Scientist: The target is archease, a protein from Nitrospirota. What is the site like?

Colleague: It spans helices, strands and a loop, mixing aromatic side chains with charged ones, mostly acidic. All structures and binding effects here are computed, not measured, and may be mistaken.

Scientist: The target sequence is: MSYRAIDVAGDIGLRAEGKTLEECFVNAGLGLYSLITDINLVKPAQKSEISISEETLEDLLVSFLNELIFQFDAYGFIGREIKLELKEKSLKAEVYGESFNPEKHERKLLVKAATYHNLVLKKENDYWIAEIIFDI

The starting design, a 79-residue minibinder, is: QDLEELLEEYGEEIAELFDLLENGDDDELLEFLRDNEDFNDIYREVFREMIPANPDNPEKQERFQRLYRRFLRIRARVR

Here is the predicted structure of the unmutated complex.
């Protein structure tokens, strides 16, 4: 399972996994969008580009997820597919999706922010694991 | 709730937040958000209203977008 919702003491979050760090980040981003809507109904018709550098991988993950939240809040952009490249503590991502349309898309959760609360980013054996709690 | 109603009800708090987002350091801003946690949804709604409220002023839109990104970055550390 690439991602799933988690509940930690009443706080909603997500667990994402990947064989690479890039895949783990991609799955975290798709997991976030899946909390917001049914992403199967989102067309990959428009591209949004993201470029972020941070001092730690944890900062990079939180910043990436908060940029996705920013684009949804500011522009109504909701993603279906993510291509992401990591180089040390920098990422570049291409998010393919469309503007959220209430006639096509169901609004599920209001996701207000990604947080550092109980944040997990670690490599276990040959897999990367991320757990993120969101403000809902 | 529209922007005018939010500014009338919470104008002092909103003004202080924007001043801190523009002029404060991260520690000051984090302390402010932690001390005003009950207003977090209000601040978010103000930002979400202010970006579309200035469609003819790209400089003001860019400012609000920069401030909102900083707000999210600091809010991530509140809890």
């Amino acid at each position: 399972m690439s991602y799933r919702a988690i509940d930690v003491a009443g706080d909603i979050g997500l667990r994402a996994e990947g064989k690479t760090l890039e895949e783990c980040f991609v799955n975290a981003g798709l997991g976030l969008y899946s909390l917001i809507t049914d992403i199967n109904l989102v067309k990959p018709a428009q591209k949004s580009e993201i470029s972020i550098s941070e001092e730690t991988l944890e900062d990079l993950l939180v910043s990436f997820l908060n940029e996705l939240i920013f684009q949804f809040d500011a522009y109504g952009f909701i993603g279906r597919e993510i291509k992401l490249e990591l180089k040390e503590k920098s990422l570049k991502a291409e998010v393919y999706g469309e503007s959220f349309n209430p006639e096509k898309h169901e609004r599920k959760l209001l996701v207000k922010a990604a947080t550092y609360h109980n944040l997990v980013l670690k490599k276990e054996n040959d897999y990367w694991i991320a757990e993120i709690i969101f403000d809902i | 709730q529209d922007l005018e109603e939010l500014l009338e009800e919470y104008g002092e708090e909103i003004a202080e937040l924007f001043d801190l987002l523009e002029n404060g350091d991260d520690d000051e801003l984090l302390e402010f958000l932690r001390d005003n946690e009950d207003f977090n949804d209000i601040y978010r709604e103000v930002f979400r209203e202010m970006i579309p409220a200035n469609p003819d002023n790209p400089e003001k839109q860019e400012r609000f977008q920069r401030l909102y990104r900083r707000f999210l970055r600091i809010r991530a550390r509140v809890r």

The first edit is I74V, in the binder's third helix, where I74 has no stable contact with the target. Would you expect it to help engagement?

Colleague: No, predicted engagement seems unaffected, so the starting design remains the parent, the best design so far and the basis for the next variant. Valine makes no lasting contact either.

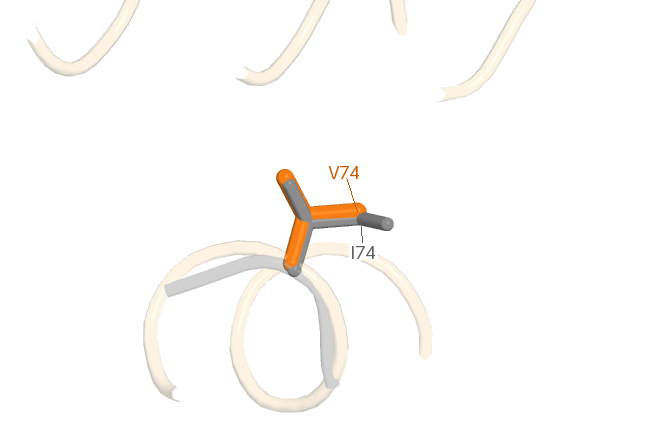
Binder edit I74V, with the old side chain gray and the new one orange; target residues, blue in close-ups, are too distant to appear here. Only one of the repeated predictions is pictured each time, with dashes for its possible hydrogen bonds; some don't hold up in repeat predictions, and the text doesn't count them.

Scientist: Binder R73, next door, also lacks a stable partner. Is R73K likely to hurt the interaction?

Colleague: No, the modelled interaction stays about the same, and the parent stands. The lysine only grazes target E54 and N66. Binder L72 gains a backbone hydrogen bond to target N66, without evident benefit.

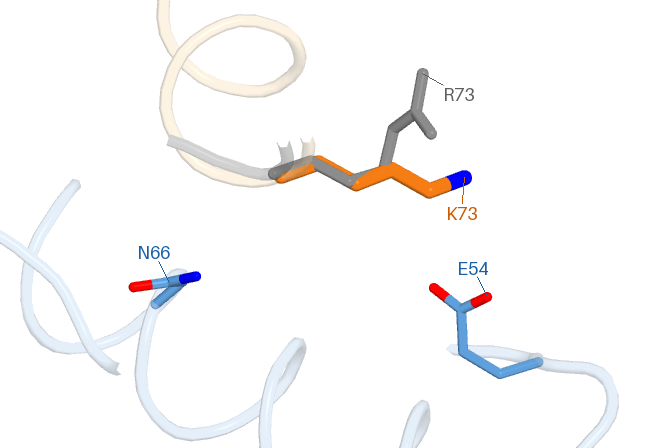
Binder edit R73K, with target E54 and N66.

Scientist: Binder R44 and R48, in the second helix, both form salt bridges with target D73. R44 also rests against target K112, while R48 lies near target R107. In the third helix, Q65 touches target F70 and Y75 and hydrogen-bonds to the latter. Do R44A, R48K and Q65L together leave binding unchanged?

Colleague: Yes, predicted binding is essentially unchanged, and none is kept. A44 loses the arginine's contacts, K48 keeps its salt bridge without the nearby like charge, and L65 still lies against both rings. Losses and gains may cancel, or the lost contacts may matter little.

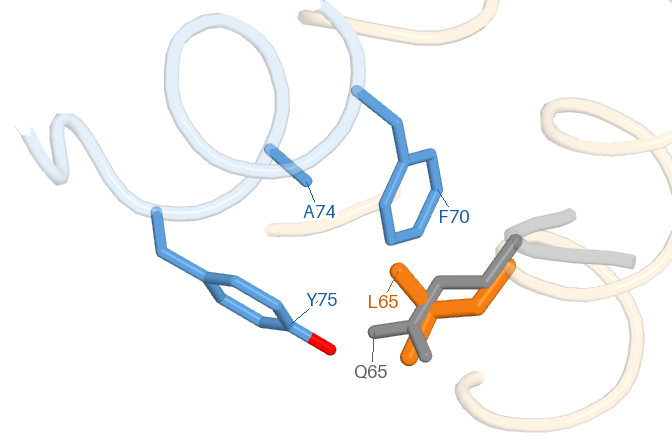
Binder edit Q65L, with target F70, A74 and Y75.

Scientist: D35, in the binder's second helix, makes no sustained target contact. Does D35A cost us anything?

Colleague: No, computed binding holds, and the parent stays. Alanine finds no partner either. Binder I51 loses touch with target A74, apparently harmlessly.

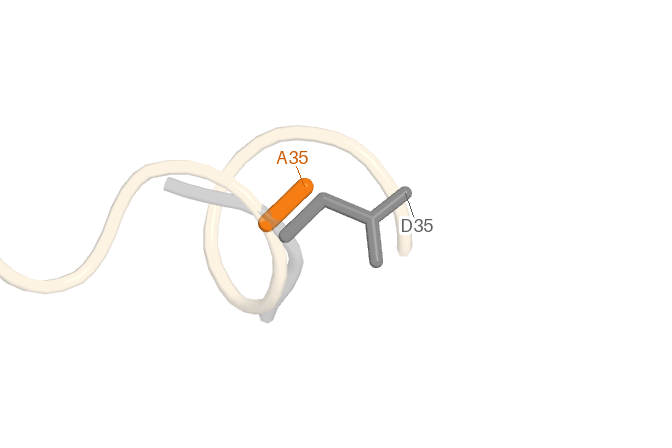
Binder edit D35A, with no target residue near enough to show.

Scientist: Binder I51 touches target A74, Q65 meets target F70 and Y75, and R69 lies against F70 while forming a salt bridge with target E67. Is I51L with Q65E and R69H a gain-of-affinity combination?

Colleague: No, it reduces predicted affinity and is dropped. L51 still touches A74, and E65 keeps the hydrogen bond to Y75 but no longer packs against it. H69 replaces the salt bridge with a hydrogen bond. Shorter, mostly neutral histidine may suit E67 less well, though no edit is isolated.

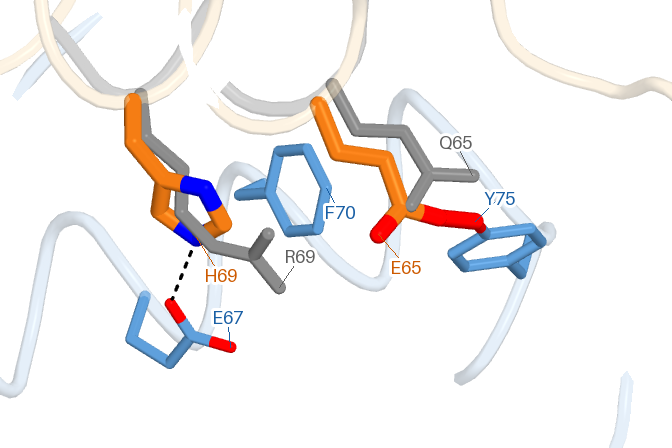
Binder edits Q65E and R69H, with target E67, F70 and Y75.

Scientist: Binder R44 pairs with target D73 and leans on target K112. Would you expect R44Y to help engagement?

Colleague: Yes, it is predicted to help, and this variant becomes the parent. Tyrosine gives up the salt bridge but stays against K112. Binder N40 gains a hydrogen bond to target D135, binder R48 reaches target L110, and binder R75 no longer crowds K112 with its positive charge. A neutral ring probably suits the lysine's hydrocarbon stem better than another cation does.

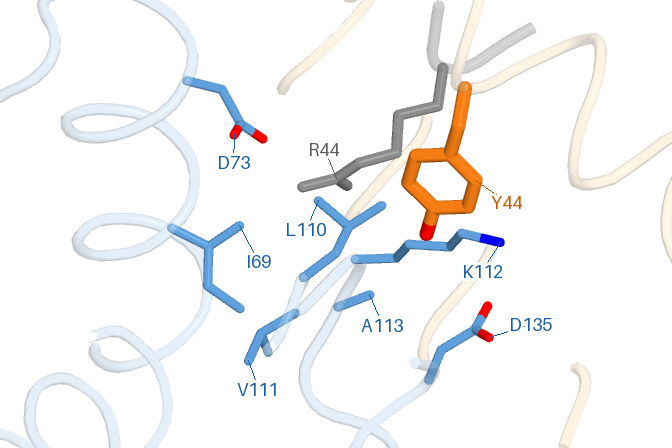
Binder edit R44Y, with target residues including D73, L110, K112 and D135.

Scientist: Binder Y44 now rests on target K112 and R48 on target L110. Y68, in the third helix, contacts target F70 and D73, hydrogen-bonding to the aspartate. Are Y44Q, R48V and Y68K likely to hurt?

Colleague: Yes, the predicted interaction is far weaker, so the parent stays. The binder shifts: Q44 meets target D73 and A74, V48 meets A74, and K68 pairs with target E67 while still touching F70. Binder N40 loses its bond to target D135. Removing both rings may unseat the helices, but the blame cannot be divided among the edits.

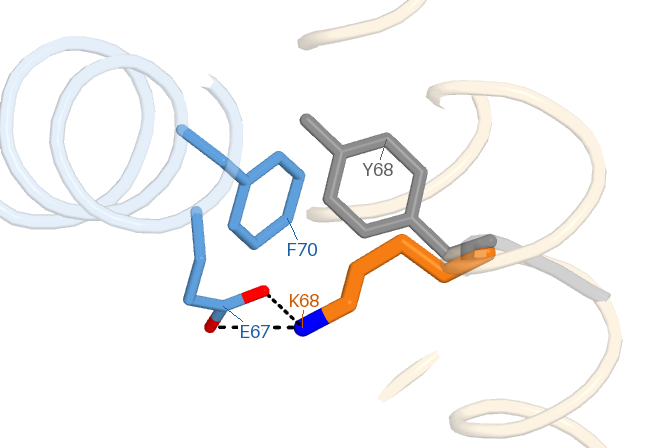
Binder edit Y68K, with target E67 and F70 and the old binder overlaid on the new pose.

Scientist: Binder Y44 lies against target K112, P52 just brushes target D73 and A74, and Q65 touches target F70 and hydrogen-bonds to target Y75. Do Y44F, P52Q and Q65E leave binding unchanged?

Colleague: No, predicted binding goes up, and all three carry forward. F44 keeps the K112 contact, suggesting the hydroxyl is dispensable. Q52 has no lasting partner, while E65 keeps the hydrogen bond and lies against both target rings. No edit earns sole credit, especially as Q65E also appears in an earlier, poorer variant.

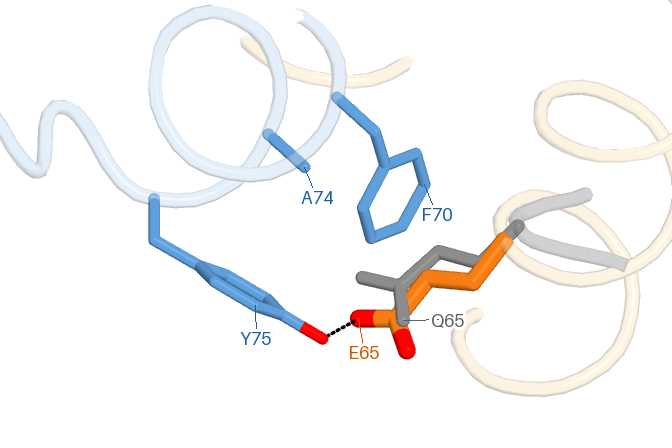
Binder edit Q65E, with target F70, A74 and Y75.

Scientist: Binder E65, R69 and L72 line up against target F70, also contacting target Y75, E67 and N66, respectively. Do E65Q, R69L and L72M cost us anything?

Colleague: Yes, a great deal of predicted binding is lost, and they are discarded. Q65 loses Y75, L69 touches E67 but cannot form a salt bridge, and M72 leaves F70 for target I69 and A113. Binder R79 also loses its hydrogen bond to target H117. Replacing R69 again accompanies a decline, which hints that its charge matters without proving it.

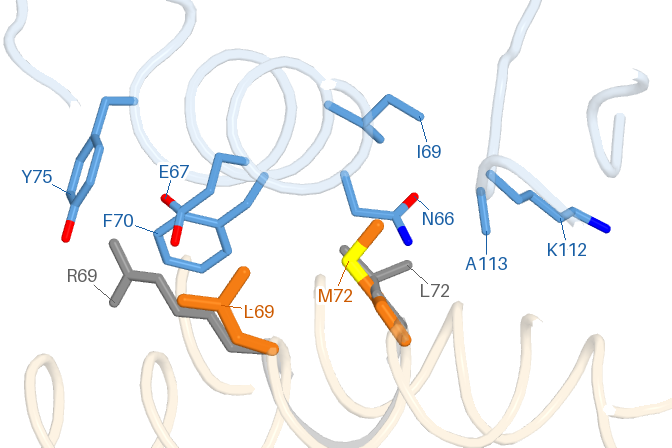
Binder edits L72M and R69L, with target residues including N66, E67, I69, F70 and A113.

Scientist: Binder F44 sits against target K112. Is F44R a gain-of-affinity edit?

Colleague: No, it reduces computed affinity, so phenylalanine stays. Arginine restores the salt bridge with target D73 but leaves K112, and the hydrogen bonds from binder N40 and R79 to target D135 and H117 disappear. The salt bridge and some new contacts nearby seem insufficient compensation.

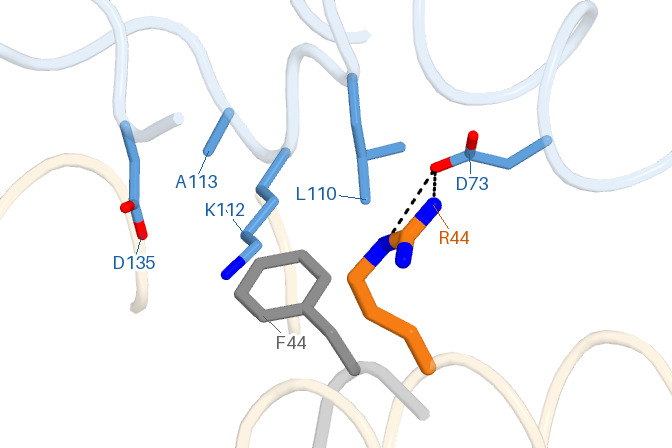
Binder edit F44R, with target D73, L110, K112, A113 and D135.

Scientist: I51, late in the binder's second helix, rests on target A74. Would you expect I51N to help engagement?

Colleague: Yes, modelled engagement improves, making this the parent. Asparagine still touches A74 and adds hydrogen bonds to the backbone of target D73 and A74. Binder F64 now reaches A74 too. The amide probably satisfies exposed backbone groups, which isoleucine cannot do.

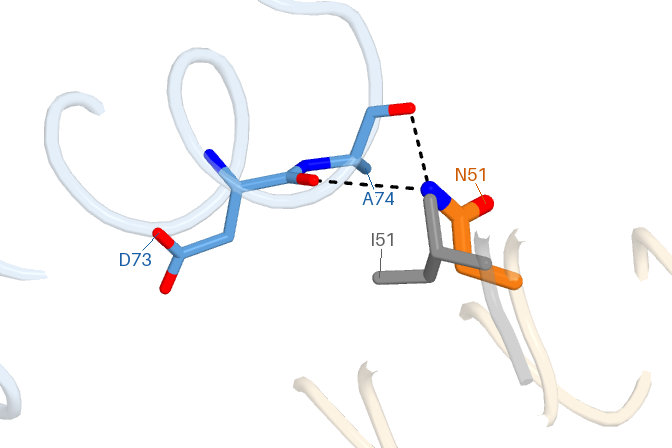
Binder edit I51N, with target D73 and A74.

Scientist: In this parent, binder F44 still leans on target K112. Is F44R likely to hurt here?

Colleague: Yes, it is predicted to hurt and is not kept. Arginine pairs with target D73 and touches K112, but sits near the positive target R107. Binder N40 loses target D135, and binder N51 loses its backbone bond to D73 and its packing against target A74. Merely touching K112 seems not to be enough; the ring may also support neighbouring contacts.

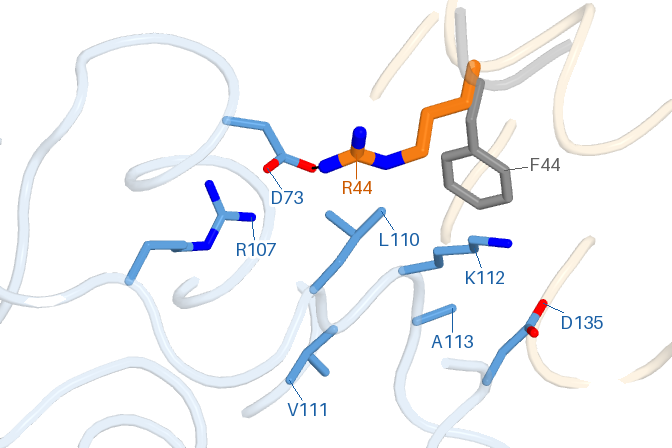
Binder edit F44R, with target residues including D73, R107, K112 and D135.

Scientist: Binder F44 contacts target K112, Q61 in the third helix skims target Y75, and Y68 lies against target F70 and hydrogen-bonds to target D73. Do F44R, Q61E and Y68F leave binding unchanged?

Colleague: No, predicted binding falls sharply, and the parent stands. R44 pairs with D73, with the same losses at binder N40 and N51. E61 gains a hydrogen bond to Y75, while F68 keeps its packing but cannot hydrogen-bond to D73. The drop exceeds that for F44R alone, possibly because of the missing hydroxyl, though Q61E could contribute.

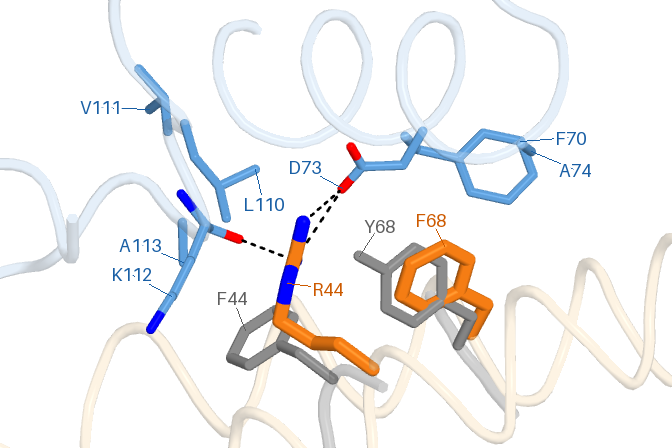
Binder edits F44R and Y68F, with target residues including F70, D73, A74 and K112.

Scientist: D56, in a binder loop, has no regular target partner. Does D56S cost us anything?

Colleague: No cost is predicted, and the parent is retained. Serine also stays out of contact, probably explaining the indifference.

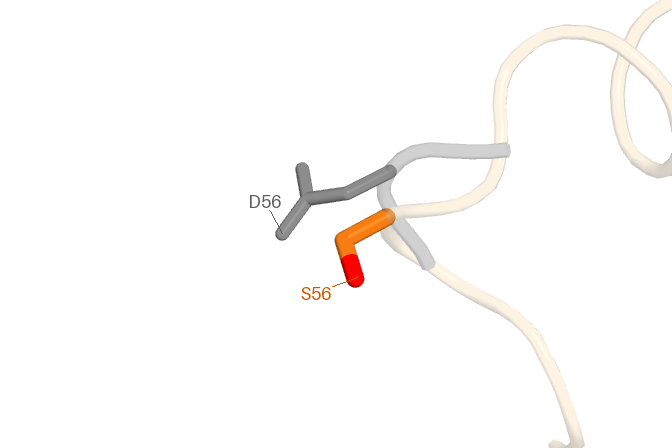
Binder edit D56S, with no target residue close enough to draw.

Scientist: E31 and Y43, in the binder's second helix, lack stable target contacts. Binder R77 forms a salt bridge with target D59, and both touches and hydrogen-bonds to target Y116. Do E31A, Y43F and R77K bring a gain in affinity?

Colleague: No, expected affinity is about the same, so none carries forward. A31 and F43 remain unengaged, and K77 keeps only the packing against Y116. The arginine's polar contacts may add little, perhaps because water competes for them near the helix end.

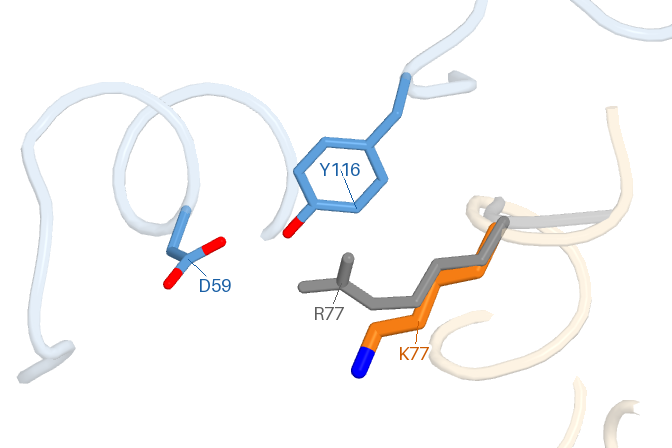
Binder edit R77K, with target D59 and Y116.

Scientist: Binder F44 meets target K112, R63 in the third helix has no lasting partner, and Y68 touches target F70 and hydrogen-bonds to target D73. Would you expect F44R, R63K and Y68F to help?

Colleague: No, they are predicted to hinder engagement greatly and are dropped. R44 pairs with D73, K63 stays unengaged, and F68 lacks the hydrogen bond. Binder N40 and N51 lose their hydrogen bonds to the target, and binder R75 brings its like charge back beside K112. Both variants combining F44R with Y68F fare worse than F44R alone, strengthening the inference that the Y68 hydroxyl matters.

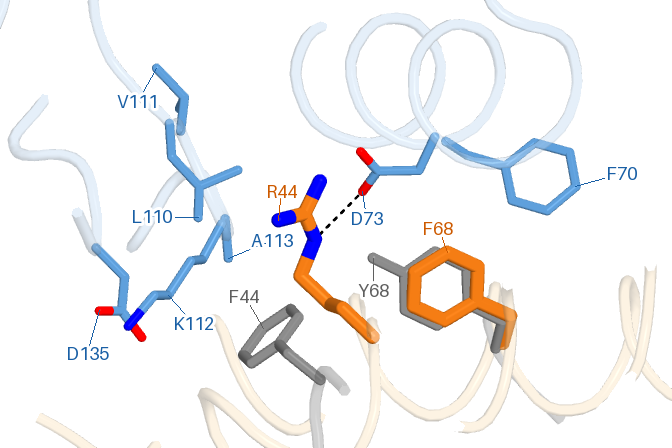
Binder edits F44R and Y68F, with target residues including F70, D73, K112 and D135.

Scientist: K60, in the binder's third helix, makes no persistent target contact. Is K60A likely to hurt?

Colleague: No, the computed interaction stays about level, and the parent remains. Alanine makes no stable contact either, so this position probably contributes little.

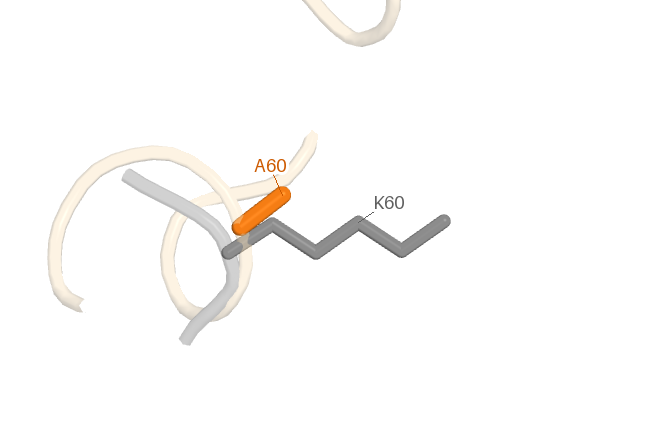
Binder edit K60A, with no target residue within drawing range.

Scientist: Which design comes out best overall?

Colleague: The one carrying R44F, I51N, P52Q and Q65E, which is predicted to bind far better than the start, with a confidently modelled interface. Its sequence is: QDLEELLEEYGEEIAELFDLLENGDDDELLEFLRDNEDFNDIYFEVFREMNQANPDNPEKQERFERLYRRFLRIRARVR

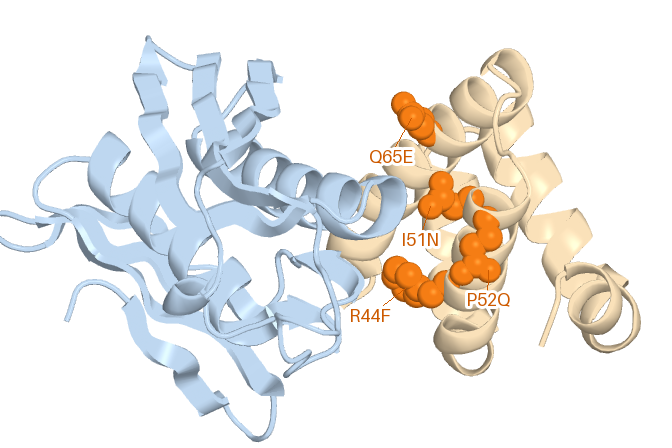
The whole final complex, with the target pale blue, the binder pale orange and side chains that differ from the start as orange spheres.

Scientist: What does this target want from a binder?

Colleague: On the binder's second helix, the predictions favor an aromatic ring at 44 against target K112, and asparagine at 51 to hydrogen-bond with the backbone of target D73 and A74. Single edits support both. Alongside them, binder N40 and D41 meet target D135 and K112, respectively.

On the third helix, they favor a row around target F70: glutamate at 65 reaching target Y75, tyrosine at 68 bonding to target D73, arginine at 69 pairing with target E67, and leucine at 72. These preferences come from combined edits and are less certain. Binder R75, A76 and R79 extend the interface to target D135, Y116 and H117, but are never varied, while 77 tolerates lysine.

The predictions argue against arginine at 44, despite its salt bridge, and more tentatively against removing the hydroxyl at 68 or the positive charge at 69. Single edits at positions without target contacts make little predicted difference.